# A nanobody against a Streptomyces aminoglycoside phosphotransferase family protein

The starting design was a 118-residue nanobody that laid its three binding loops, CDR1, CDR2 and CDR3, across a helical surface and an adjoining loop of its target, an aminoglycoside phosphotransferase family protein from Streptomyces.

Target sequence: MTVRGEGDGGGGGVFEAATGDGPPLPPADAEQRSREVRTALDGLLQIRRLTLGRGGDPKAVPADWERRQPVRAVALALESGGITPSSVDAAGARASTGYRVRAGERPGTAVVEWLGPPGSGAAREEAETLGACVPVLARLGWDALLYKGPRGRRFLEVEPTEPTGPA

Starting binder sequence: QVQLVESGGGLVQPGGSLRLSCAASGFTIRISFMTWVRQAPGKGPEWIAVIMINGGIERTDSTKGRFTISRDNAKNTLYLQMTSLKPEDTALYYCAKLTADPYTIEYRGPGTQVTVSS

The two are predicted to dock like this:
Amino acid sequence: MTVRGEGDGGGGGVFEAATGDGPPLPPADAEQRSREVRTALDGLLQIRRLTLGRGGDPKAVPADWERRQPVRAVALALESGGITPSSVDAAGARASTGYRVRAGERPGTAVVEWLGPPGSGAAREEAETLGACVPVLARLGWDALLYKGPRGRRFLEVEPTEPTGPA
Amino acid sequence: QVQLVESGGGLVQPGGSLRLSCAASGFTIRISFMTWVRQAPGKGPEWIAVIMINGGIERTDSTKGRFTISRDNAKNTLYLQMTSLKPEDTALYYCAKLTADPYTIEYRGPGTQVTVSS
């Protein structure tokens, strides 16, 4: 996802959402990542403004492209709101504790989990951390509900807030 | 049992520096939104900075970048580095654990006094 010149502008202009299945972020890169996330959020809000009339709240509902790419949009919303993504190592094993976003069952929806390496205690953290994700998502127009799966692990089902039509 | 204990305050001359510490117990700073707040005599509380779960930082404009929030997750301790202190920075400084929305204080410490005076 990008709002500014998506394309081949030198190979480094496309923002990659941290879905929780990417590589760990080296601590030395944290400040640069924060700037990239802020730039991506600003671009997202600019696209929303272009689809709203003057006076509309760009944070109230996701734009159409976000509904077509909910995993990327929800991941950006979480990272921009200060939630840490999970990661995987080169072998695909969980390398750090944080959120993971995957596609939901219905188009436009996503699922958010709290995952970490074996023995990390992620399950003990998930009620608090998924609870923190709910208002972070709501500020950018994503409604999230907490569910408990068959093995007792919690997750969020996330869907876009529906615009209220004119009366 | 949640506990937050601040230290490092005191009397300092204008232009000086202080580093405040906030030792936390009973919860994990790494997965919490944490903040520093100050309250000057006769004024309401003023938030200074928030550090988020992912380490991201938000700061108030009123300190103009003179104050830096940080944390040491291994020590479960929050810090506020203050530089170029001015008399108007005189206040009780306390740390707090925030709920996720809308950054409502869930727990706070008793605070540490900072007095900037010649």

Residues are numbered sequentially along each chain, not by an antibody scheme. All structures and outcomes here came from computation and have no experimental support.

In CDR1, Arg30 formed a salt bridge with target Glu125, Ile31 lay against target Glu125 and Thr129, and Phe33 rested on target Ile83. In CDR2, Met52 touched target Gly82, while Ile53 and Asn54 made backbone-to-backbone hydrogen bonds with it. In CDR3, Ala100 met target Ala132 and Pro135, and Asp101 formed a salt bridge with target Arg139.

## CDR2 and the target loop

With Asn54Tyr, the binder was predicted to grip the target far more loosely than the baseline, meaning the best design so far. Besides its backbone bond, Asn54 had fitted against target Gly82, Ile83 and Thr84. The tyrosine variant could not be placed reliably, perhaps because so close an approach left no room for a ring. The starting design stayed.

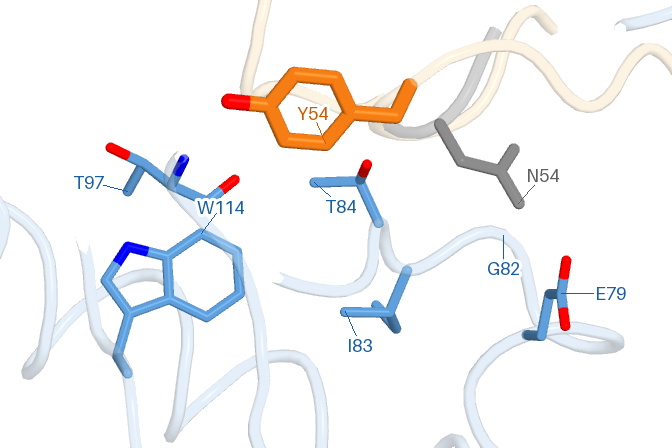
Asn54Tyr laid onto the earlier pose near target Gly82, Ile83 and Thr84, with the old side chain gray, the new one orange and target residues blue. The close-ups each come from a single predicted structure, whose polar contacts are dashed; a bond that most other predictions lack is treated as absent in the text.

## CDR3 and the helical surface

Relative to the baseline, Thr104Glu was predicted to bind better, and it was carried forward. Neither threonine nor glutamate made a lasting contact with the target from this CDR3 position, so the contacts did not explain why an added negative charge helped.

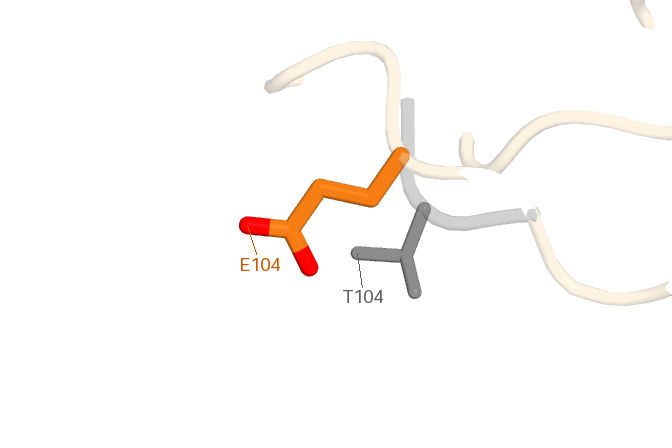
Thr104Glu, with no target residue near enough to be drawn.

When Ala100Gly and Tyr103His were made together, predicted binding improved, and both joined the baseline. Ala100 had rested on target Ala132, whereas glycine only grazed Ala132, Pro135 and Val136. Binder position 103 had no steady contact before or after.

Elsewhere, binder Phe33 gained contact with target Val136, and binder Pro102 with target Arg139. Binder Asn54 ceased to pack against target Ile83, as did binder Asp101 against target Pro135 and Arg139. Removing a methyl group may have let the loops settle differently, but neither mutation was tested alone.

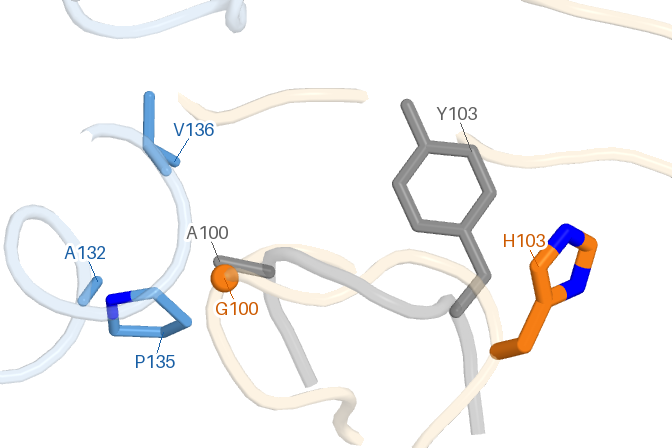
Ala100Gly and Tyr103His with target Ala132, Pro135 and Val136.

Gly100Lys with Asp101Leu was expected to weaken binding greatly and was discarded. Both original residues had brushed target Pro135, and their replacement left no dependable pose. A long, charged lysine may have crowded this small, nonpolar patch, although the leucine could also have contributed.

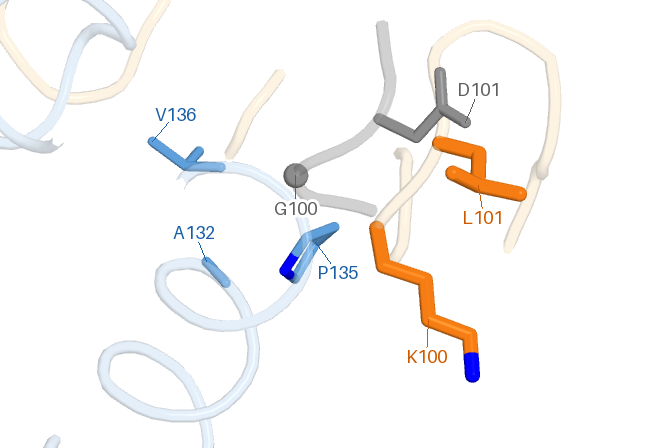
Gly100Lys and Asp101Leu with target Ala132, Pro135 and Val136.

Once Lys97Ala and Gly100Asn were made, the modelled grip was far looser than that of the baseline, which stood. Alanine could not supply the salt bridge from binder Lys97 to target Glu128, and asparagine added polar bulk where glycine had skimmed the helix. Either might explain why no reliable pose emerged.

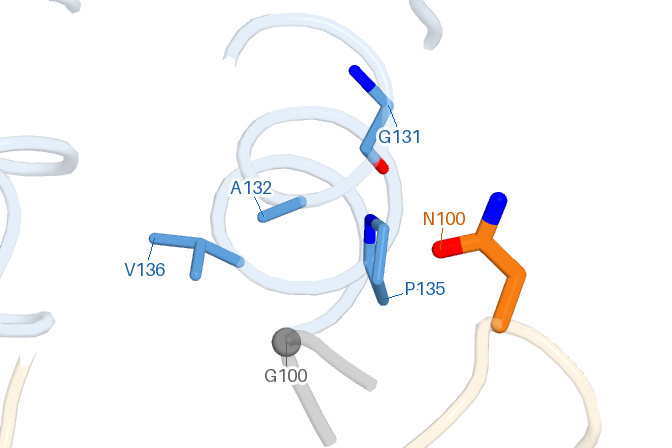
Gly100Asn laid onto the earlier pose near target Ala132, Pro135 and Val136.

## CDR1 and CDR3 along the helix

Compared with the baseline, Ile31Thr was predicted to bind worse and was not kept. In CDR1, isoleucine had spanned target Glu125, Glu128 and Thr129, but threonine reached only Thr129. Even glutamates offer nonpolar carbon atoms for packing, and the shorter, more polar side chain probably covered them less well.

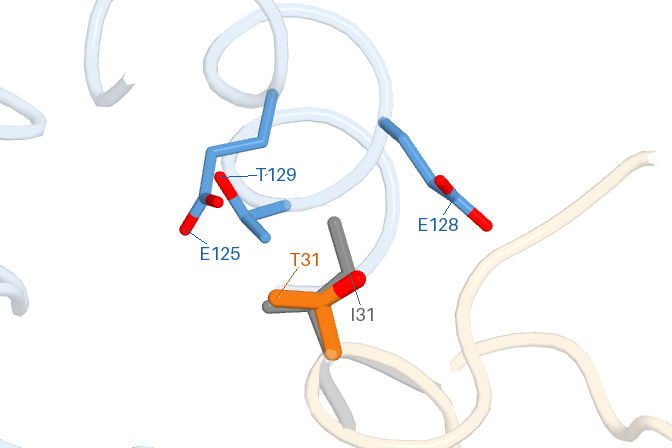
Ile31Thr with target Glu125, Glu128 and Thr129.

When Gly100Ala and Asp101Phe were combined, predicted binding was compromised, and the pair was dropped. The restored alanine pressed on target Pro135, while phenylalanine exchanged the aspartate's light touch on Pro135 for an equally light one on target Arg139. The ring apparently found little surface against which to bury itself, though its effect could not be separated from the alanine's.

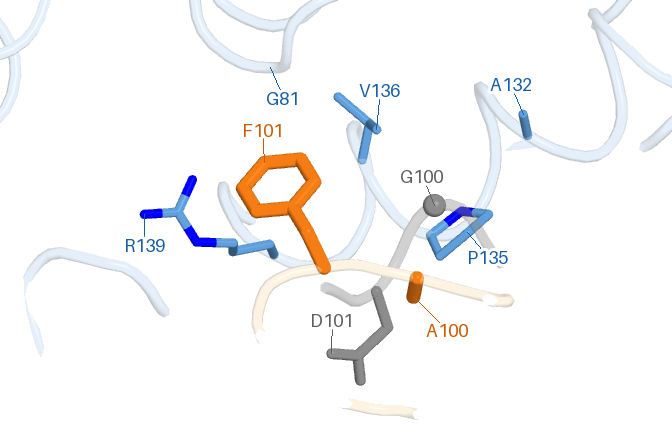
Gly100Ala and Asp101Phe with target Ala132, Pro135, Val136 and Arg139.

Ser32Lys was expected to weaken binding sharply, leaving the baseline unchanged. This CDR1 serine had hydrogen-bonded to target Glu128. Lysine lay against the same glutamate and formed a salt bridge with it, but the bridge from binder Lys97 disappeared. The two lysines plausibly competed for one carboxylate, so an attractive charge pair came at the cost of existing bonds.

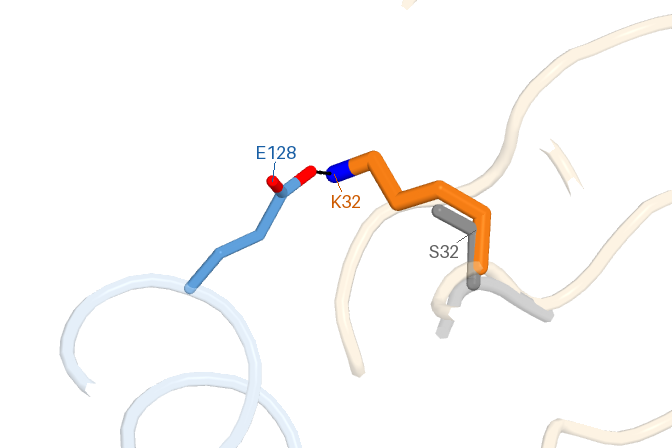
Ser32Lys with target Glu128.

With Ile31Asn, the binder was predicted to hold the target far more loosely, and isoleucine stayed. Asparagine still touched target Glu125, Glu128 and Thr129, yet the bridge from binder Lys97 to Glu128 was again lost. Together with the threonine variant, this suggested that the position needed nonpolar character as well as reach.

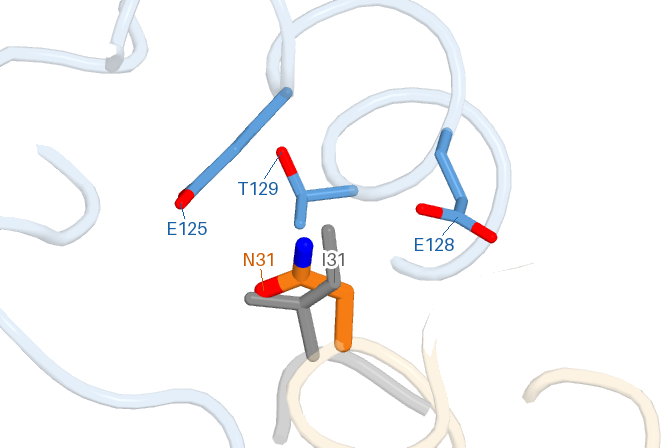
Ile31Asn with target Glu125, Glu128 and Thr129.

Relative to the baseline, Leu98Glu with Asp101Ser was predicted to bind better, and both CDR3 mutations were adopted. Binder position 98 made no steady contact in either form, and serine grazed target Pro135 just as aspartate had. The pair removed a hydrophobic side chain and moved a negative charge along the loop, but the contacts offered no explanation for the gain.

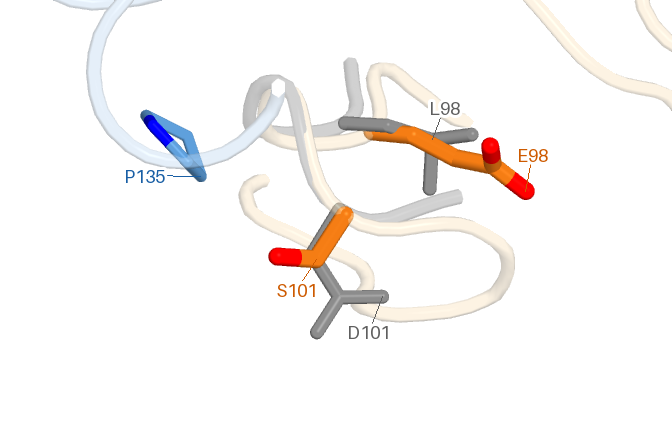
Asp101Ser and Leu98Glu with target Pro135.

## CDR2 and its surroundings

When Ile53Ser was made, predicted binding was badly compromised, and the mutation was rejected. Serine preserved the backbone hydrogen bond to target Gly82 but lost the isoleucine's packing against target Ile83. The pose shifted, and binder Phe33 came away from target Val136. The hydrophobic contact therefore seemed to position the binder in a way the backbone bond alone could not.

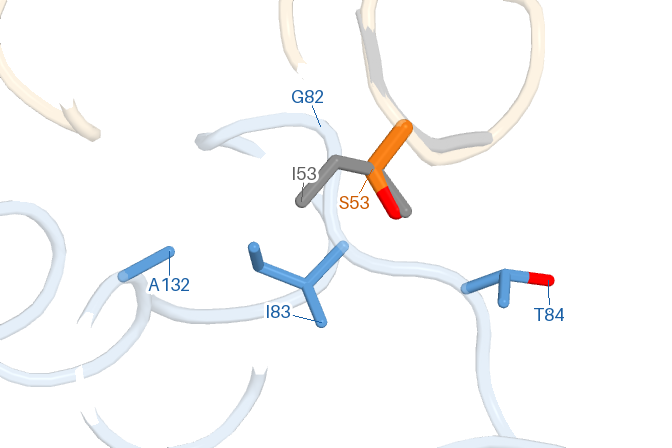
Ile53Ser with target Gly82, Ile83 and Thr84.

Glu58Tyr was expected to weaken binding greatly and was set aside. This CDR2 glutamate had no persistent contact with the target, yet an aromatic replacement left the binder without a credible pose. Direct contacts did not account for the result.

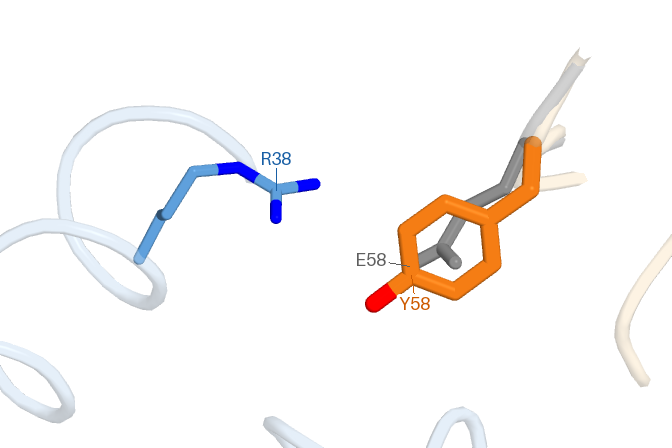
Glu58Tyr laid onto the earlier pose near target Arg38.

## Across the binding loops

Once Met52Gly and Ser101Asp were made, the computed grip was far looser, and neither was retained. In CDR2, methionine had packed against target Gly82, which glycine scarcely reached. In CDR3, the returning aspartate replaced a faint contact with target Pro135 by a salt bridge to target Arg139. Lost packing may have outweighed the bridge, or the aspartate may itself have been unhelpful.

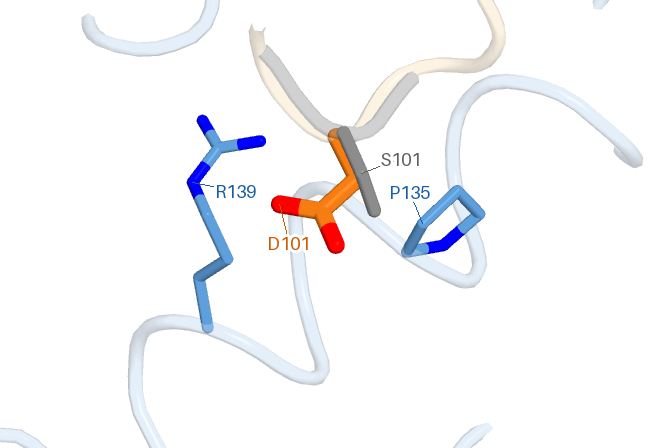
Ser101Asp with target Pro135 and Arg139.

Against the baseline, Ile31Met with Ser32Asp was predicted to bind far worse and was dropped. No trustworthy pose remained. A flexible methionine replaced the branched isoleucine that had lain across target Glu125, Glu128 and Thr129, and aspartate put a negative charge where serine had bonded to Glu128. Repulsion was a plausible cause, although it was not isolated.

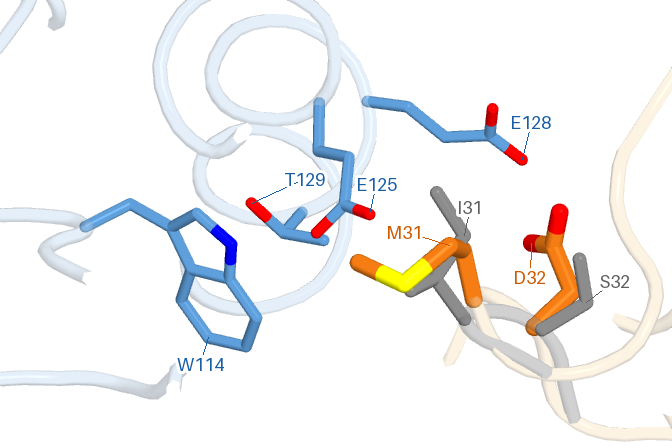
Ile31Met and Ser32Asp laid onto the earlier pose near target Glu125, Glu128 and Thr129.

When Ile31Asn was paired with Gly100Leu, predicted binding suffered severely, and the baseline held. The variant could not be placed with confidence. Asparagine alone had already been very costly against the target's acidic patch, so the result said little about leucine, which might have crowded target Ala132, Pro135 and Val136 where glycine had just brushed them.

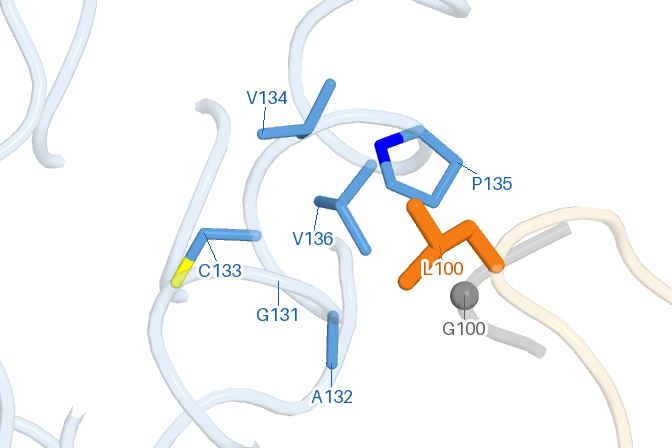
Gly100Leu laid onto the earlier pose near target Ala132, Pro135 and Val136.

Ile53Leu with Gly100Asp was expected to weaken binding greatly and was not adopted. It too lacked a reliable pose. Leucine altered the branching of the side chain that had met target Ile83, while aspartate brought charge and bulk to the position facing the nonpolar stretch of helix. Either could have spoiled the fit.

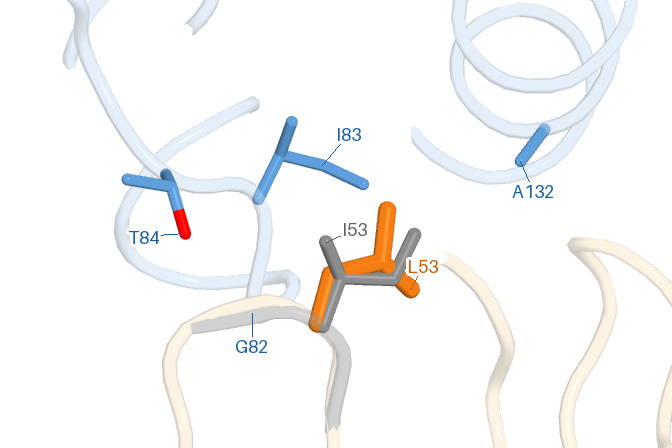
Ile53Leu laid onto the earlier pose near target Gly82, Ile83 and Thr84.

## The interface as a whole

The best design carried Leu98Glu, Ala100Gly, Asp101Ser, Tyr103His and Thr104Glu, all in CDR3. It was predicted to bind far better than the starting design, with a confidently modelled interface.

Final binder sequence: QVQLVESGGGLVQPGGSLRLSCAASGFTIRISFMTWVRQAPGKGPEWIAVIMINGGIERTDSTKGRFTISRDNAKNTLYLQMTSLKPEDTALYYCAKETGSPHEIEYRGPGTQVTVSS

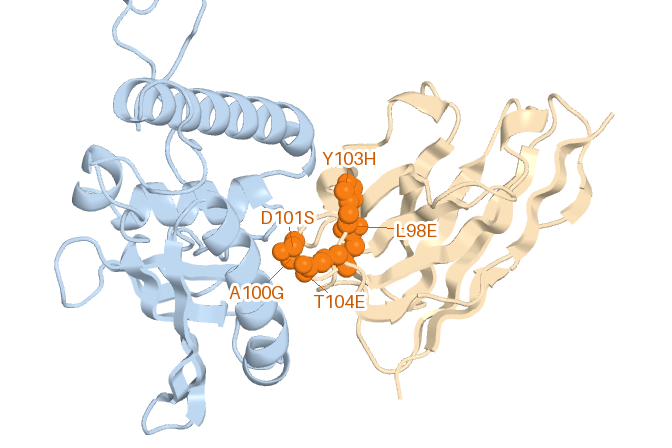
The final complex, with the target pale blue, the binder pale orange and side chains that differ from the start as orange spheres.

At the target's acidic patch, the predictions favored a nonpolar binder Ile31 across Glu125, Glu128 and Thr129, with a small hydrogen-bonding Ser32 and a positive Lys97 from the binder sharing target Glu128. At the target loop, they favored backbone bonds to Gly82 from binder Ile53 and a compact Asn54, supported by hydrophobic packing from Ile53 and probably Met52. Binder Arg30 paired with target Glu125, binder Phe33 covered target Gly81 to Ile83 and Val136, and binder Pro102 rested on target Arg139, although these binder residues were never varied.

In CDR3, the predictions favored small residues at positions 100 and 101, along with glutamates at 98 and 104 and histidine at 103 that made no steady target contact. Of these, only Glu104 was tested alone. They disfavored polar replacements for binder Ile31 or Ile53, tyrosine at 54 or 58, a charge at 32, and every combination with something larger than alanine at 100. New salt bridges brought no predicted benefit in variants that gave up existing bonds or packing.